The target was acylphosphatase from Megamonas.

Target sequence: MTDVKRYKAILTGRVQGVGLRFFTMENASKLGLTGWVKNMADGTVHLEVQGEDSVITEFVNIIKKGNFIINVETFDAEEIPVIEEEKAFIIRN

Starting antibody Fv: VH: QVQLQQSGPRLVRPSQTLSLTCAISGDSVTNEDVFWSWIRQSPSRGLEWLGRTAYYKSWFNDYAVSVKSRITVNPDTSRNQFTLQLNSVTPEDTALYYCARSRVRDKSGIGNALDYWGQGTLVTVSS VL: QSALTQPASVSGSPGQSITISCTGTSSDIGLGASVNWYQQHPDKAPKVLLYEVSKRPSGVSSRFSGSKSGNTASLTISGLQAEDQADYHCSSLDSRDHIVFGGGTKLTVL

Predicted structure:
């Protein structure tokens, strides 16, 4: 009954230096999702997220909506294989 | 050229509100590419970032955890300035206060560093 | 208590090289390339010396260099000069993209 999926995504826009990584981690943790988020040298943000597919959809909608200072212009996602034994959503360096 | 000019009282009594103003010339408080911050400096704590305001479609405020319960940073578009209010001050809030600007996106080869600073205002909290 | 740890003071003679460390955590220095260094002379506001770990703004001498390894950033001043006598502050963005500073380092030139 568990439809666990994993996605990788690339985010562009006003996504670095505006608290997006913390916003992402906080919302993923609240929703019981696992994965990671990272600032990239090219100014994009990369993430991987894993959990129940309908919950991932809710998470993606929250991130795309952003807030007053966060502006996600593009959100390019691709399904990838599930990882076993992932326990948390973390900010990665 | 951007200049930040500070004003406000230098002596505040404990339990009162510290209020400072930073007037901006050469830029706009509504510049969507920058943050407007308050920082303070004391011998015991060094430099300490307190909070910022920014405009992007609407106003956004963001405060350091250590002061978030007592701080407000308010823009004033009609006077092209922004203010610091720090409530319920104690002698530990005695410091040299600075306003400063940083960029949200690096367009000028300074990254996100604080590139323009006000002249500083020494505020003493004492009875 | 500052969020980042710097030595309180460092001294050197003219012509020598000195290094100032700035140690944080995996939640700030360790997260990325948002490490800045500021130089502050007496009675002056800080001035950007380095940004993004190692990059120099226009007009900053190549005697100033920066690096980072793990949770520690370093500022190196080569060919030390009398006018380098100042306070030096490091900063980083933390996981909330808030600015955190070191406690500052007073550099004394001989």
């Amino acid at each position: 009954m568990t439809d666990v999926k994993r996605y990788k995504a690339i985010l562009t826009g006003r996504v670095q230096g505006v608290g997006l990584r913390f916003f992402t981690m906080e919302n993923a943790s609240k929703l019981g999702l696992t994965g990671w988020v990272k600032n990239m040298a090219d100014g994009t943000v990369h993430l991987e997220v894993q959990g129940e597919d309908s919950v991932i959809t809710e998470f993606v909608n929250i991130i795309k909506k952003g807030n007053f200072i966060i502006n996600v212009e593009t959100f390019d996602a691709e399904e990838i294989p599930v990882i076993e034994e992932e326990k948390a959503f973390i900010i990665r360096n | 050229q951007v200049q930040l000019q500070q004003s406000g009282p230098r002596l505040v009594r404990p339990s009162q509100t510290l209020s400072l103003t930073c007037a901006i010339s050469g830029d706009s408080v509504t510049n969507e590419d920058v943050f407007w911050s308050w920082i303070r400096q004391s011998p015991s704590r060094g430099l300490e970032w307190l909070g910022r305001t920014a405009y992007y479609k609407s106003w956004f405020n963001d405060y350091a955890v250590s002061v978030k319960s007592r701080i407000t940073v308010n823009p004033d578009t009609s006077r092209n300035q922004f203010t610091l209010q720090l409530n319920s001050v104690t002698p530990e809030d005695t410091a040299l206060y600075y306003c400063a600007r940083s960029r949200v996106r690096d367009k000028s080869g300074i990254g996100n560093a604080l590139d323009y600073w006000g002249q500083g205002t020494l505020v003493t909290v004492s009875s | 208590q500052s969020a980042l740890t710097q030595p309180a003071s460092v001294s050197g003679s003219p012509g020598q090289s000195i290094t100032i460390s700035c140690t944080g955590t995996s939640s700030d220095i360790g997260l990325g390339a948002s490490v800045n260094w500021y130089q502050q002379h007496p009675d002056k506001a800080p001035k950007v010396l380095l940004y993004e770990v190692s990059k120099r703004p226009s007009g900053v001498s190549s005697r100033f260099s920066g690096s980072k390894s793990g949770n520690t950033a370093s500022l190196t001043i080569s060919g030390l000069q009398a006018e380098d006598q100042a306070d030096y502050h490091c900063s980083s963005l933390d996981s909330r993209d808030h600015i955190v500073f070191g406690g500052g380092t007073k550099l004394t030139v001989l």

All structures and binding effects described here were computed, and it would take experiments to confirm them.

The first variant was VH F35L (numbering runs sequentially along each chain). VH Phe35, in CDR-H1, rested against target Ile69. The result was a large predicted loss, so the starting design remained the incumbent, meaning the best so far. No reliable bound structure emerged for the variant. Leucine is still hydrophobic, which suggests that the size or flat shape of the ring mattered.

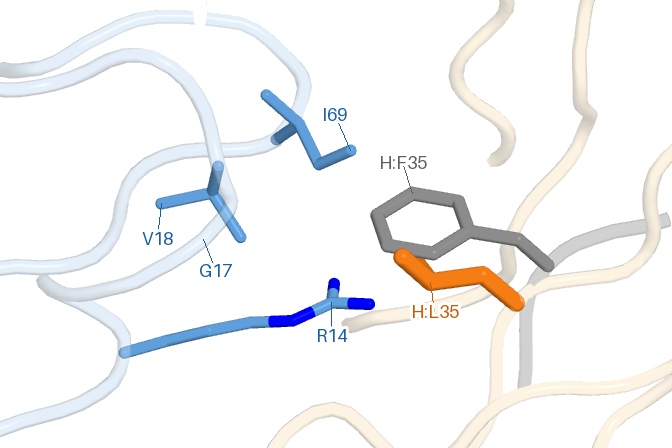
VH F35L near target Arg14, Gly17, Val18 and Ile69, with the old side chain gray, the new one orange and target residues blue. In every panel, a dashed line is a polar contact in that particular model; the discussion ignores those that don't recur across predictions.

VL D94L+D97E changed two aspartates in CDR-L3. VL Asp94 only grazed target Arg21. VL Asp97 formed a salt bridge with that arginine, hydrogen-bonded to the backbone of target Gly17, Val18 and Gly19, and lay against both glycines. The pair was predicted to weaken binding greatly. The complex could not be modelled with confidence. Glutamate keeps the charge but may reach too far for the loop, although the leucine could also have been responsible.

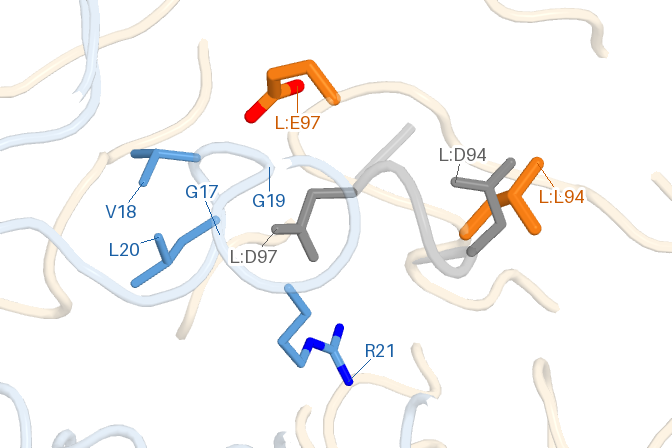
VL D94L+D97E laid onto the incumbent's pose, beside target Gly17 through Arg21.

Next came VH Y56H + VL D97L. VH Tyr56, in CDR-H2, contacted target Arg14 and Asn71 and hydrogen-bonded to the latter, while VL Asp97 held the target's Gly17–Gly19 loop and Arg21. The predicted effect was strongly negative. There was no dependable pose to inspect, but leucine's side chain cannot accept hydrogen bonds, and histidine is shorter than tyrosine. Either could have contributed.

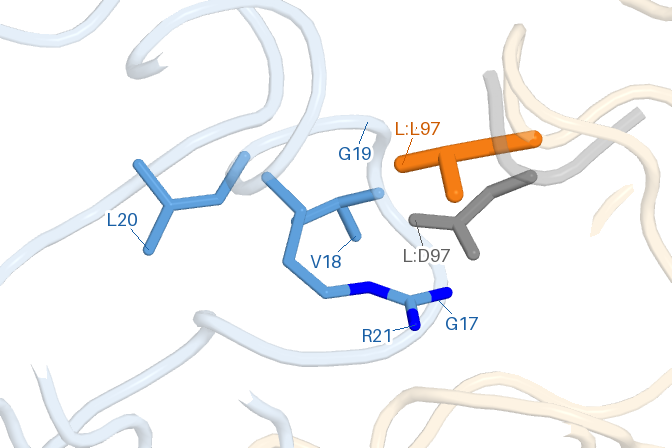
VL D97L superimposed on the incumbent's pose, with target Gly17 through Arg21.

VH F60L replaced a CDR-H2 phenylalanine that sat against target Phe68 and Ile69. This variant was inferior by the score. Its binding geometry was uncertain, but a reasonable inference is that the smaller, branched leucine covered this hydrophobic stretch of loop less well than an aromatic ring did.

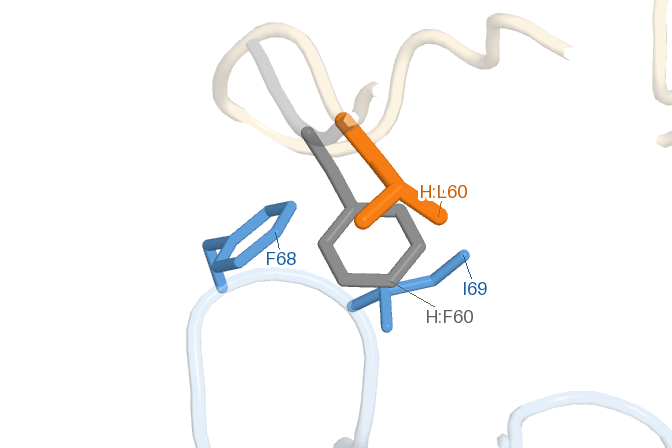
VH F60L next to target Phe68 and Ile69.

In VH F35L+Y56E, the residues replaced were the phenylalanine on target Ile69 and the tyrosine on target Arg14 and Asn71. A large predicted loss followed, and the antibody could not be placed reliably. A glutamate near an arginine looks attractive on paper, but it did not rescue VH F35L. Since that mutation had already fared badly alone, this variant said little about the glutamate itself.

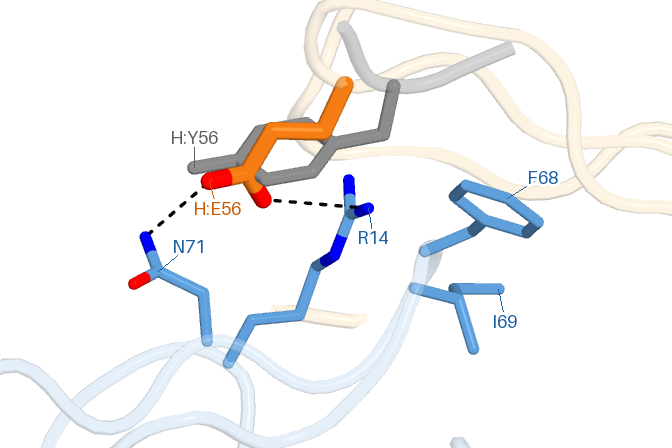
VH Y56E among target Arg14, Phe68, Ile69 and Asn71.

VL D97Q changed only the aspartate that bridged the target's Gly17–Gly19 backbone and Arg21. Binding was predicted to weaken sharply. No trustworthy complex was obtained, but the single mutation showed that this position mattered in its own right. The target loop leads into a helix, an arrangement in which backbone NH groups and a nearby arginine often cradle an anion. Glutamine can form hydrogen bonds, yet it is neutral and longer than aspartate, so it probably matched neither the charge nor the spacing.

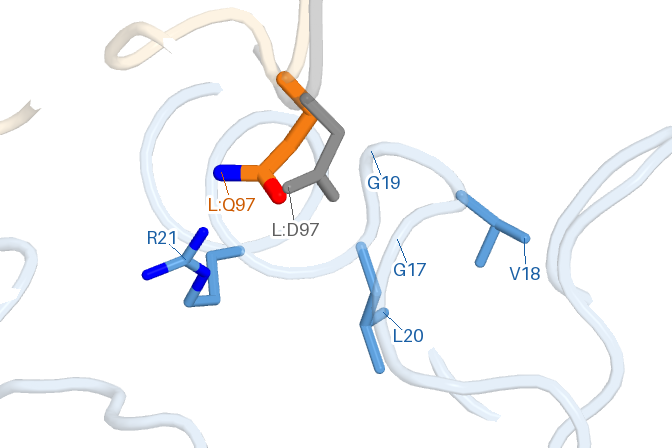
VL D97Q overlaid on the incumbent's pose at target Gly17 through Arg21.

VH F35N + VL D97P altered both the ring touching target Ile69 and the aspartate in the target's glycine-rich loop. By the score it was far inferior, and its pose was unresolved. Asparagine offers little hydrophobic surface, while proline has no carboxylate and restricts the backbone. Both are plausible causes, and their shares could not be separated.

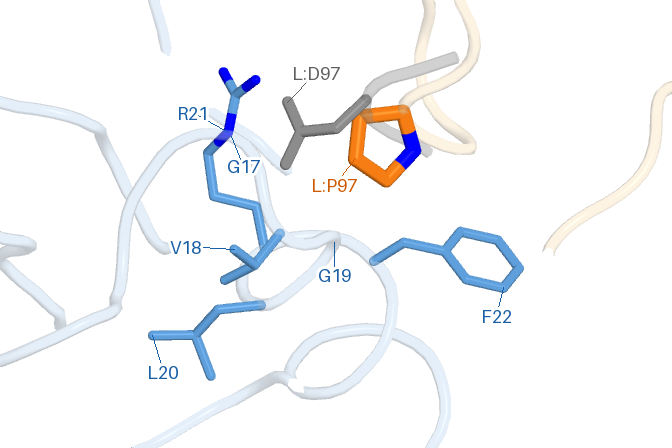
VL D97P placed on the incumbent's pose, alongside target Gly17 through Phe22.

Two aspartates became aromatic residues in VH D33Y + VL D97W. VH Asp33, in CDR-H1, had only marginal contact with target Arg14, whereas VL Asp97 engaged the target's loop backbone and Arg21. The predicted loss was large. No convincing bound arrangement was found. Tryptophan was probably too bulky for a site that suited a small anion, and any effect of the tyrosine remained hidden.

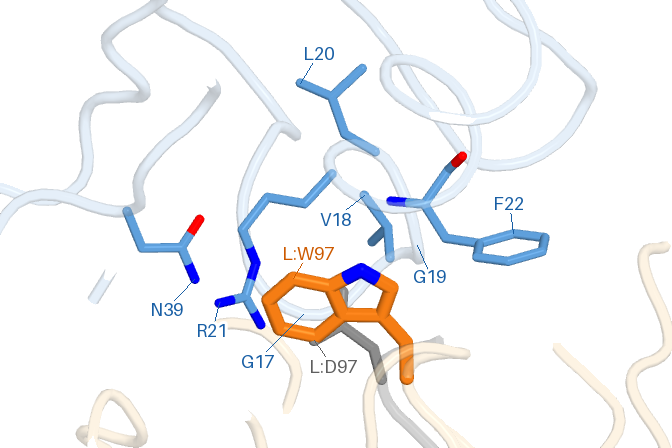
VL D97W laid onto the incumbent's pose, with target Gly17 through Phe22 and Asn39.

VH F60Y added a hydroxyl to the ring lying against target Phe68 and Ile69. It gave a predicted gain and became the incumbent. VH Tyr60 kept the contact with target Ile69 but not the one with Phe68, and VH Arg105 in CDR-H3 now leaned on target Arg14. Taken with the leucine result, this suggested a preference for an aromatic ring here. The hydroxyl showed no hydrogen bond to the target, so the benefit may have come from a small shift in how the loops sat.

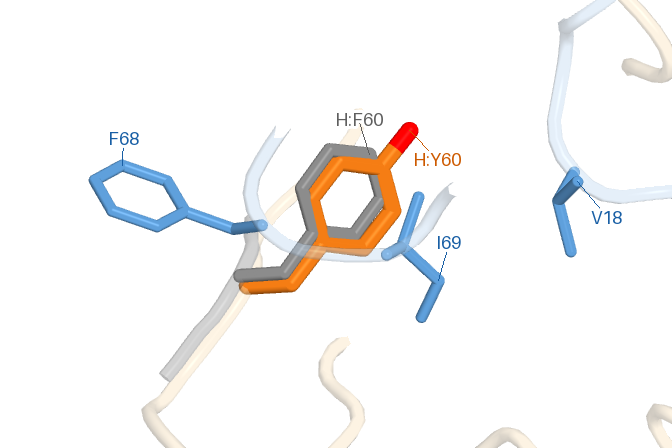
VH F60Y with target Val18, Phe68 and Ile69.

VH Y60F + VL R96Y reverted the tyrosine on target Ile69 and replaced a CDR-L3 arginine that lay against target Phe22. The combination was predicted to weaken binding substantially. VH Phe60 contacted target Arg14, Phe68 and Ile69, and VL Tyr96 still met target Phe22. VH Arg52 gained a hydrogen bond to the backbone of target Gly17, while VH Arg105 left target Arg14. These contacts did not explain so large a drop. Undoing the previous gain presumably accounted for part of it, and losing VL Arg96 may have added the rest.

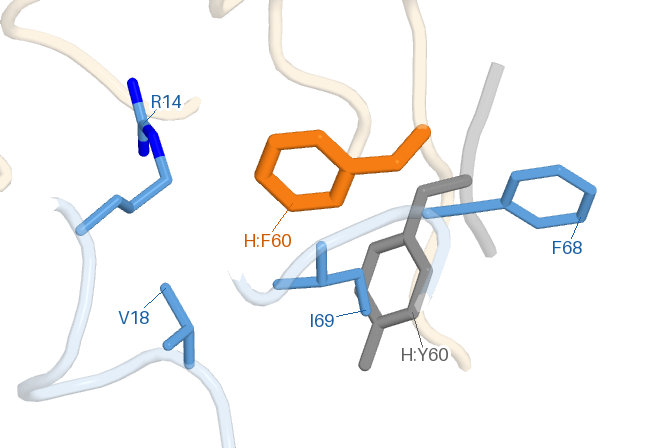
VH Y60F beside target Arg14, Val18, Phe68 and Ile69.

VH A54T enlarged a CDR-H2 alanine that just brushed target Ile69. The predicted effect was negative. Threonine made only glancing contact with target Arg14 and Ile69, so it may have brought a branched, partly polar group into a tight spot without a useful interaction in return.

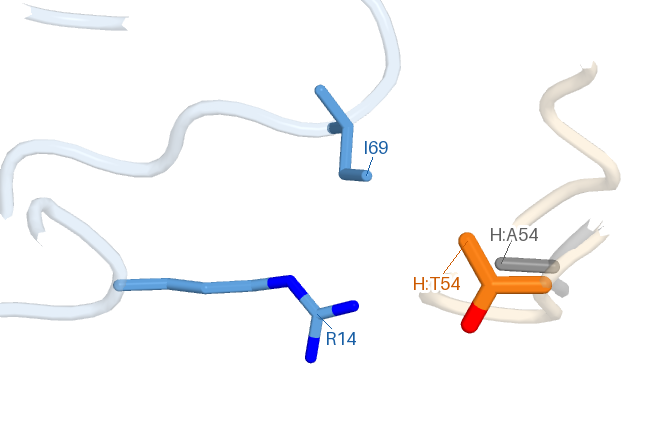
VH A54T near target Arg14 and Ile69.

VH V104A trimmed a CDR-H3 valine that pressed against target Arg14. This variant was far inferior to the incumbent by the score, and its placement on the target was uncertain. Arginine has a hydrocarbon stem that nonpolar side chains can cover, and alanine was probably too short to do so. The valine may also have supported the shape of its own loop.

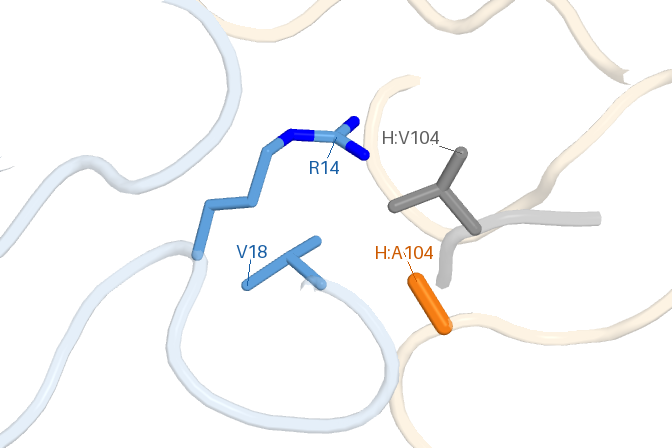
VH V104A with target Arg14 and Val18.

VH A54L + VL D97V replaced the alanine at the edge of target Ile69 along with the CDR-L3 aspartate in the target loop. In this incumbent, VL Asp97 hydrogen-bonded to the backbone of target Val18 and Gly19, touched Gly17 and Gly19, and paired with Arg21. The outcome was a large predicted loss, with no reliable structure. Valine could supply none of those polar side-chain interactions, and leucine may have crowded VH position 54, but neither mutation was tested alone.

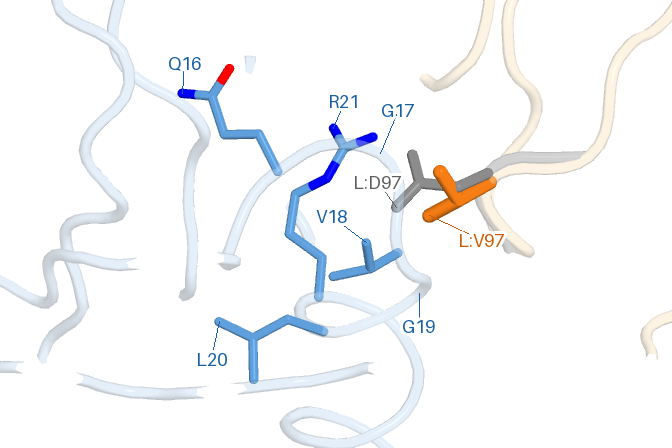
VL D97V superimposed on the incumbent's pose, with target Gln16 through Arg21.

VH S58G + VL S95E changed two serines. VH Ser58, in CDR-H2, skimmed target Phe68, and VL Ser95, in CDR-L3, lightly touched target Phe22 and Ile91. Together they were predicted to strengthen binding, and both joined VH F60Y in the incumbent. VH Gly58 had no persistent target contact, while VL Glu95 lay against target Phe22. The longer side chain may have added packing, or glycine may have eased a turn in CDR-H2, so the credit belonged to the pair.

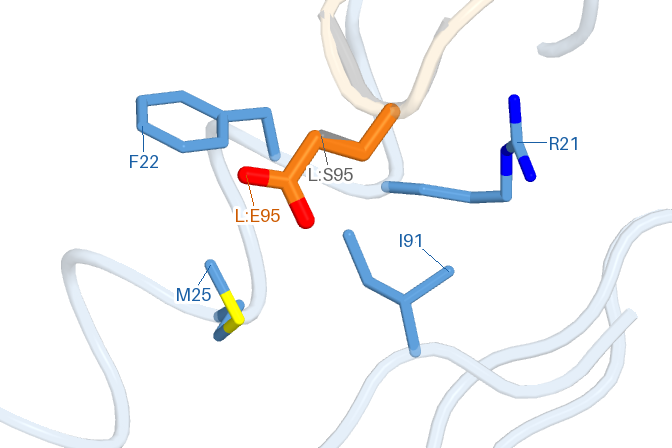
VL S95E among target Arg21, Phe22, Met25 and Ile91.

Both mutations in VH R52K+G58Y fell in CDR-H2, where VH Arg52 had faint contact with target Gly17 and VH Gly58 had no regular partner. The variant produced a predicted loss. Even so, VH Lys52 hydrogen-bonded to the backbone of target Gly17, and VH Tyr58 met target Phe68. VH Phe35 also reached target Gly17, and VH Arg105 reached target Gly13. The contacts did not account for the result, a reminder that adding them need not improve a design.

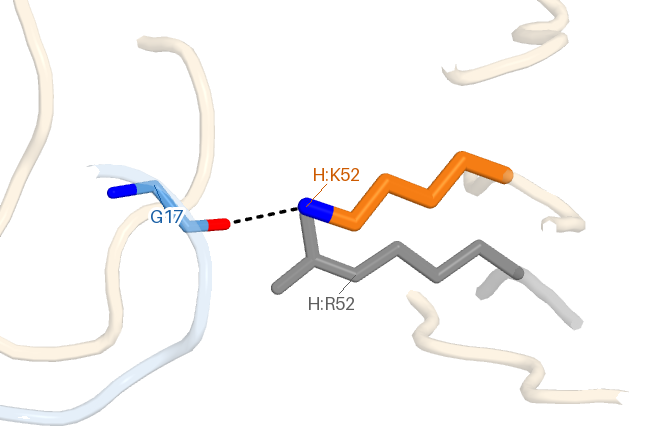
VH R52K next to target Gly17.

VH Y56K+V104T changed two neighbors of target Arg14. VH Tyr56 by now lay across target Arg14, Ile69 and Asn71, keeping its hydrogen bond to Asn71, and VH Val104 contacted the arginine. The predicted effect was heavily negative. Both new residues still touched target Arg14, and VH Phe35 picked up target Val18. However, VH Lys56 put a positive charge close to the arginine and lacked the tyrosine's other contacts. Repulsion and lost packing were likely causes, though the more polar VH Thr104 could have contributed.

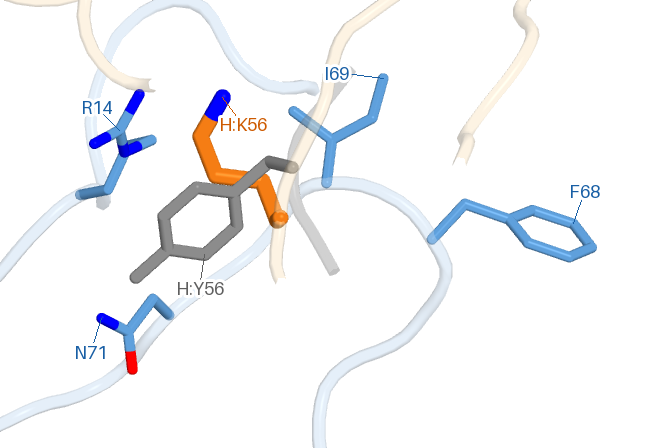
VH Y56K with target Arg14, Phe68, Ile69 and Asn71.

VL I29S+A33N put polar side chains at two CDR-L1 positions, neither of which had been in consistent contact with the target. This variant was superior by the score and became the incumbent. VL Ser29 touched and hydrogen-bonded to target Asn93, VL Asn33 settled against target Ala41, and VH Lys107 in CDR-H3 formed a salt bridge with target Glu73. The pair seems to have widened the interface, although the effect of each mutation was not isolated.

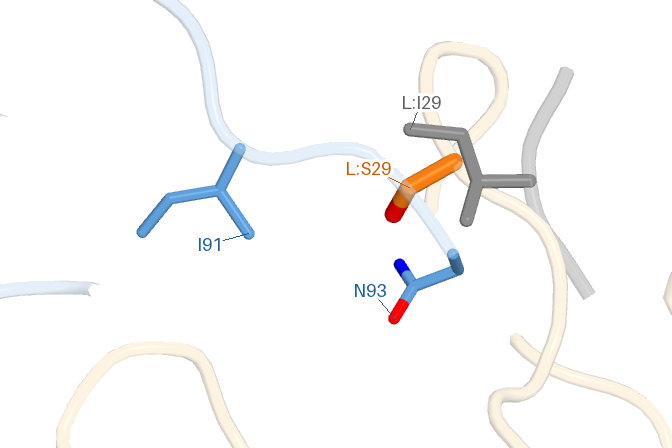
VL I29S near target Ile91 and Asn93.

That variant was the best overall. It carried VH S58G+F60Y and VL I29S+A33N+S95E, showed a large predicted gain over the start, and had a confidently modelled interface.

Final sequence: VH: QVQLQQSGPRLVRPSQTLSLTCAISGDSVTNEDVFWSWIRQSPSRGLEWLGRTAYYKGWYNDYAVSVKSRITVNPDTSRNQFTLQLNSVTPEDTALYYCARSRVRDKSGIGNALDYWGQGTLVTVSS VL: QSALTQPASVSGSPGQSITISCTGTSSDSGLGNSVNWYQQHPDKAPKVLLYEVSKRPSGVSSRFSGSKSGNTASLTISGLQAEDQADYHCSSLDERDHIVFGGGTKLTVL

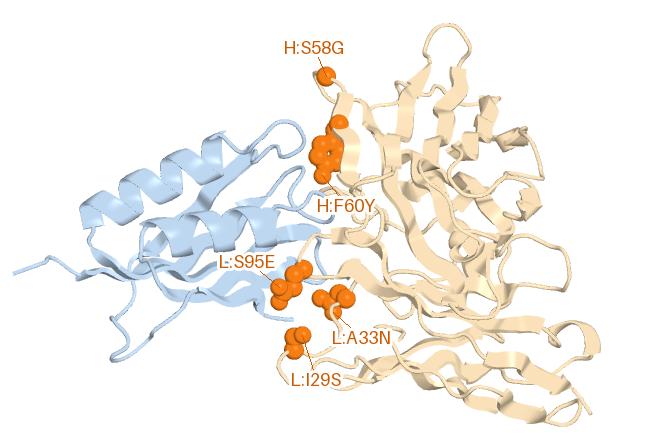
The whole final complex, with the target pale blue, the binder pale orange and side chains that differ from the start as orange spheres.

For this target, the predictions most consistently favored a short carboxylate at VL position 97, where aspartate met the backbone of target Gly17–Gly19 and the charge of Arg21. Every variant that replaced it showed a large predicted loss, although only glutamine was tested alone. They also favored aromatic residues around target Ile69: phenylalanine at VH 35, tyrosine at VH 60 and, on evidence from paired mutations, tyrosine at VH 56, which also hydrogen-bonded to target Asn71. Valine at VH 104 suited target Arg14, a small alanine was preferred at VH 54, and VL Arg96 on target Phe22 was probably worth keeping.

Around that core, the predictions favored VH Gly58 together with VL Glu95, which ended up against target Ile91, and the polar pair VL Ser29 and Asn33 facing target Asn93 and Ala41. They argued against exchanging the rings at VH 35 and 60 for leucine, shrinking VH Val104 or enlarging VH Ala54, and, less directly, against placing a positive charge at VH 56 beside target Arg14.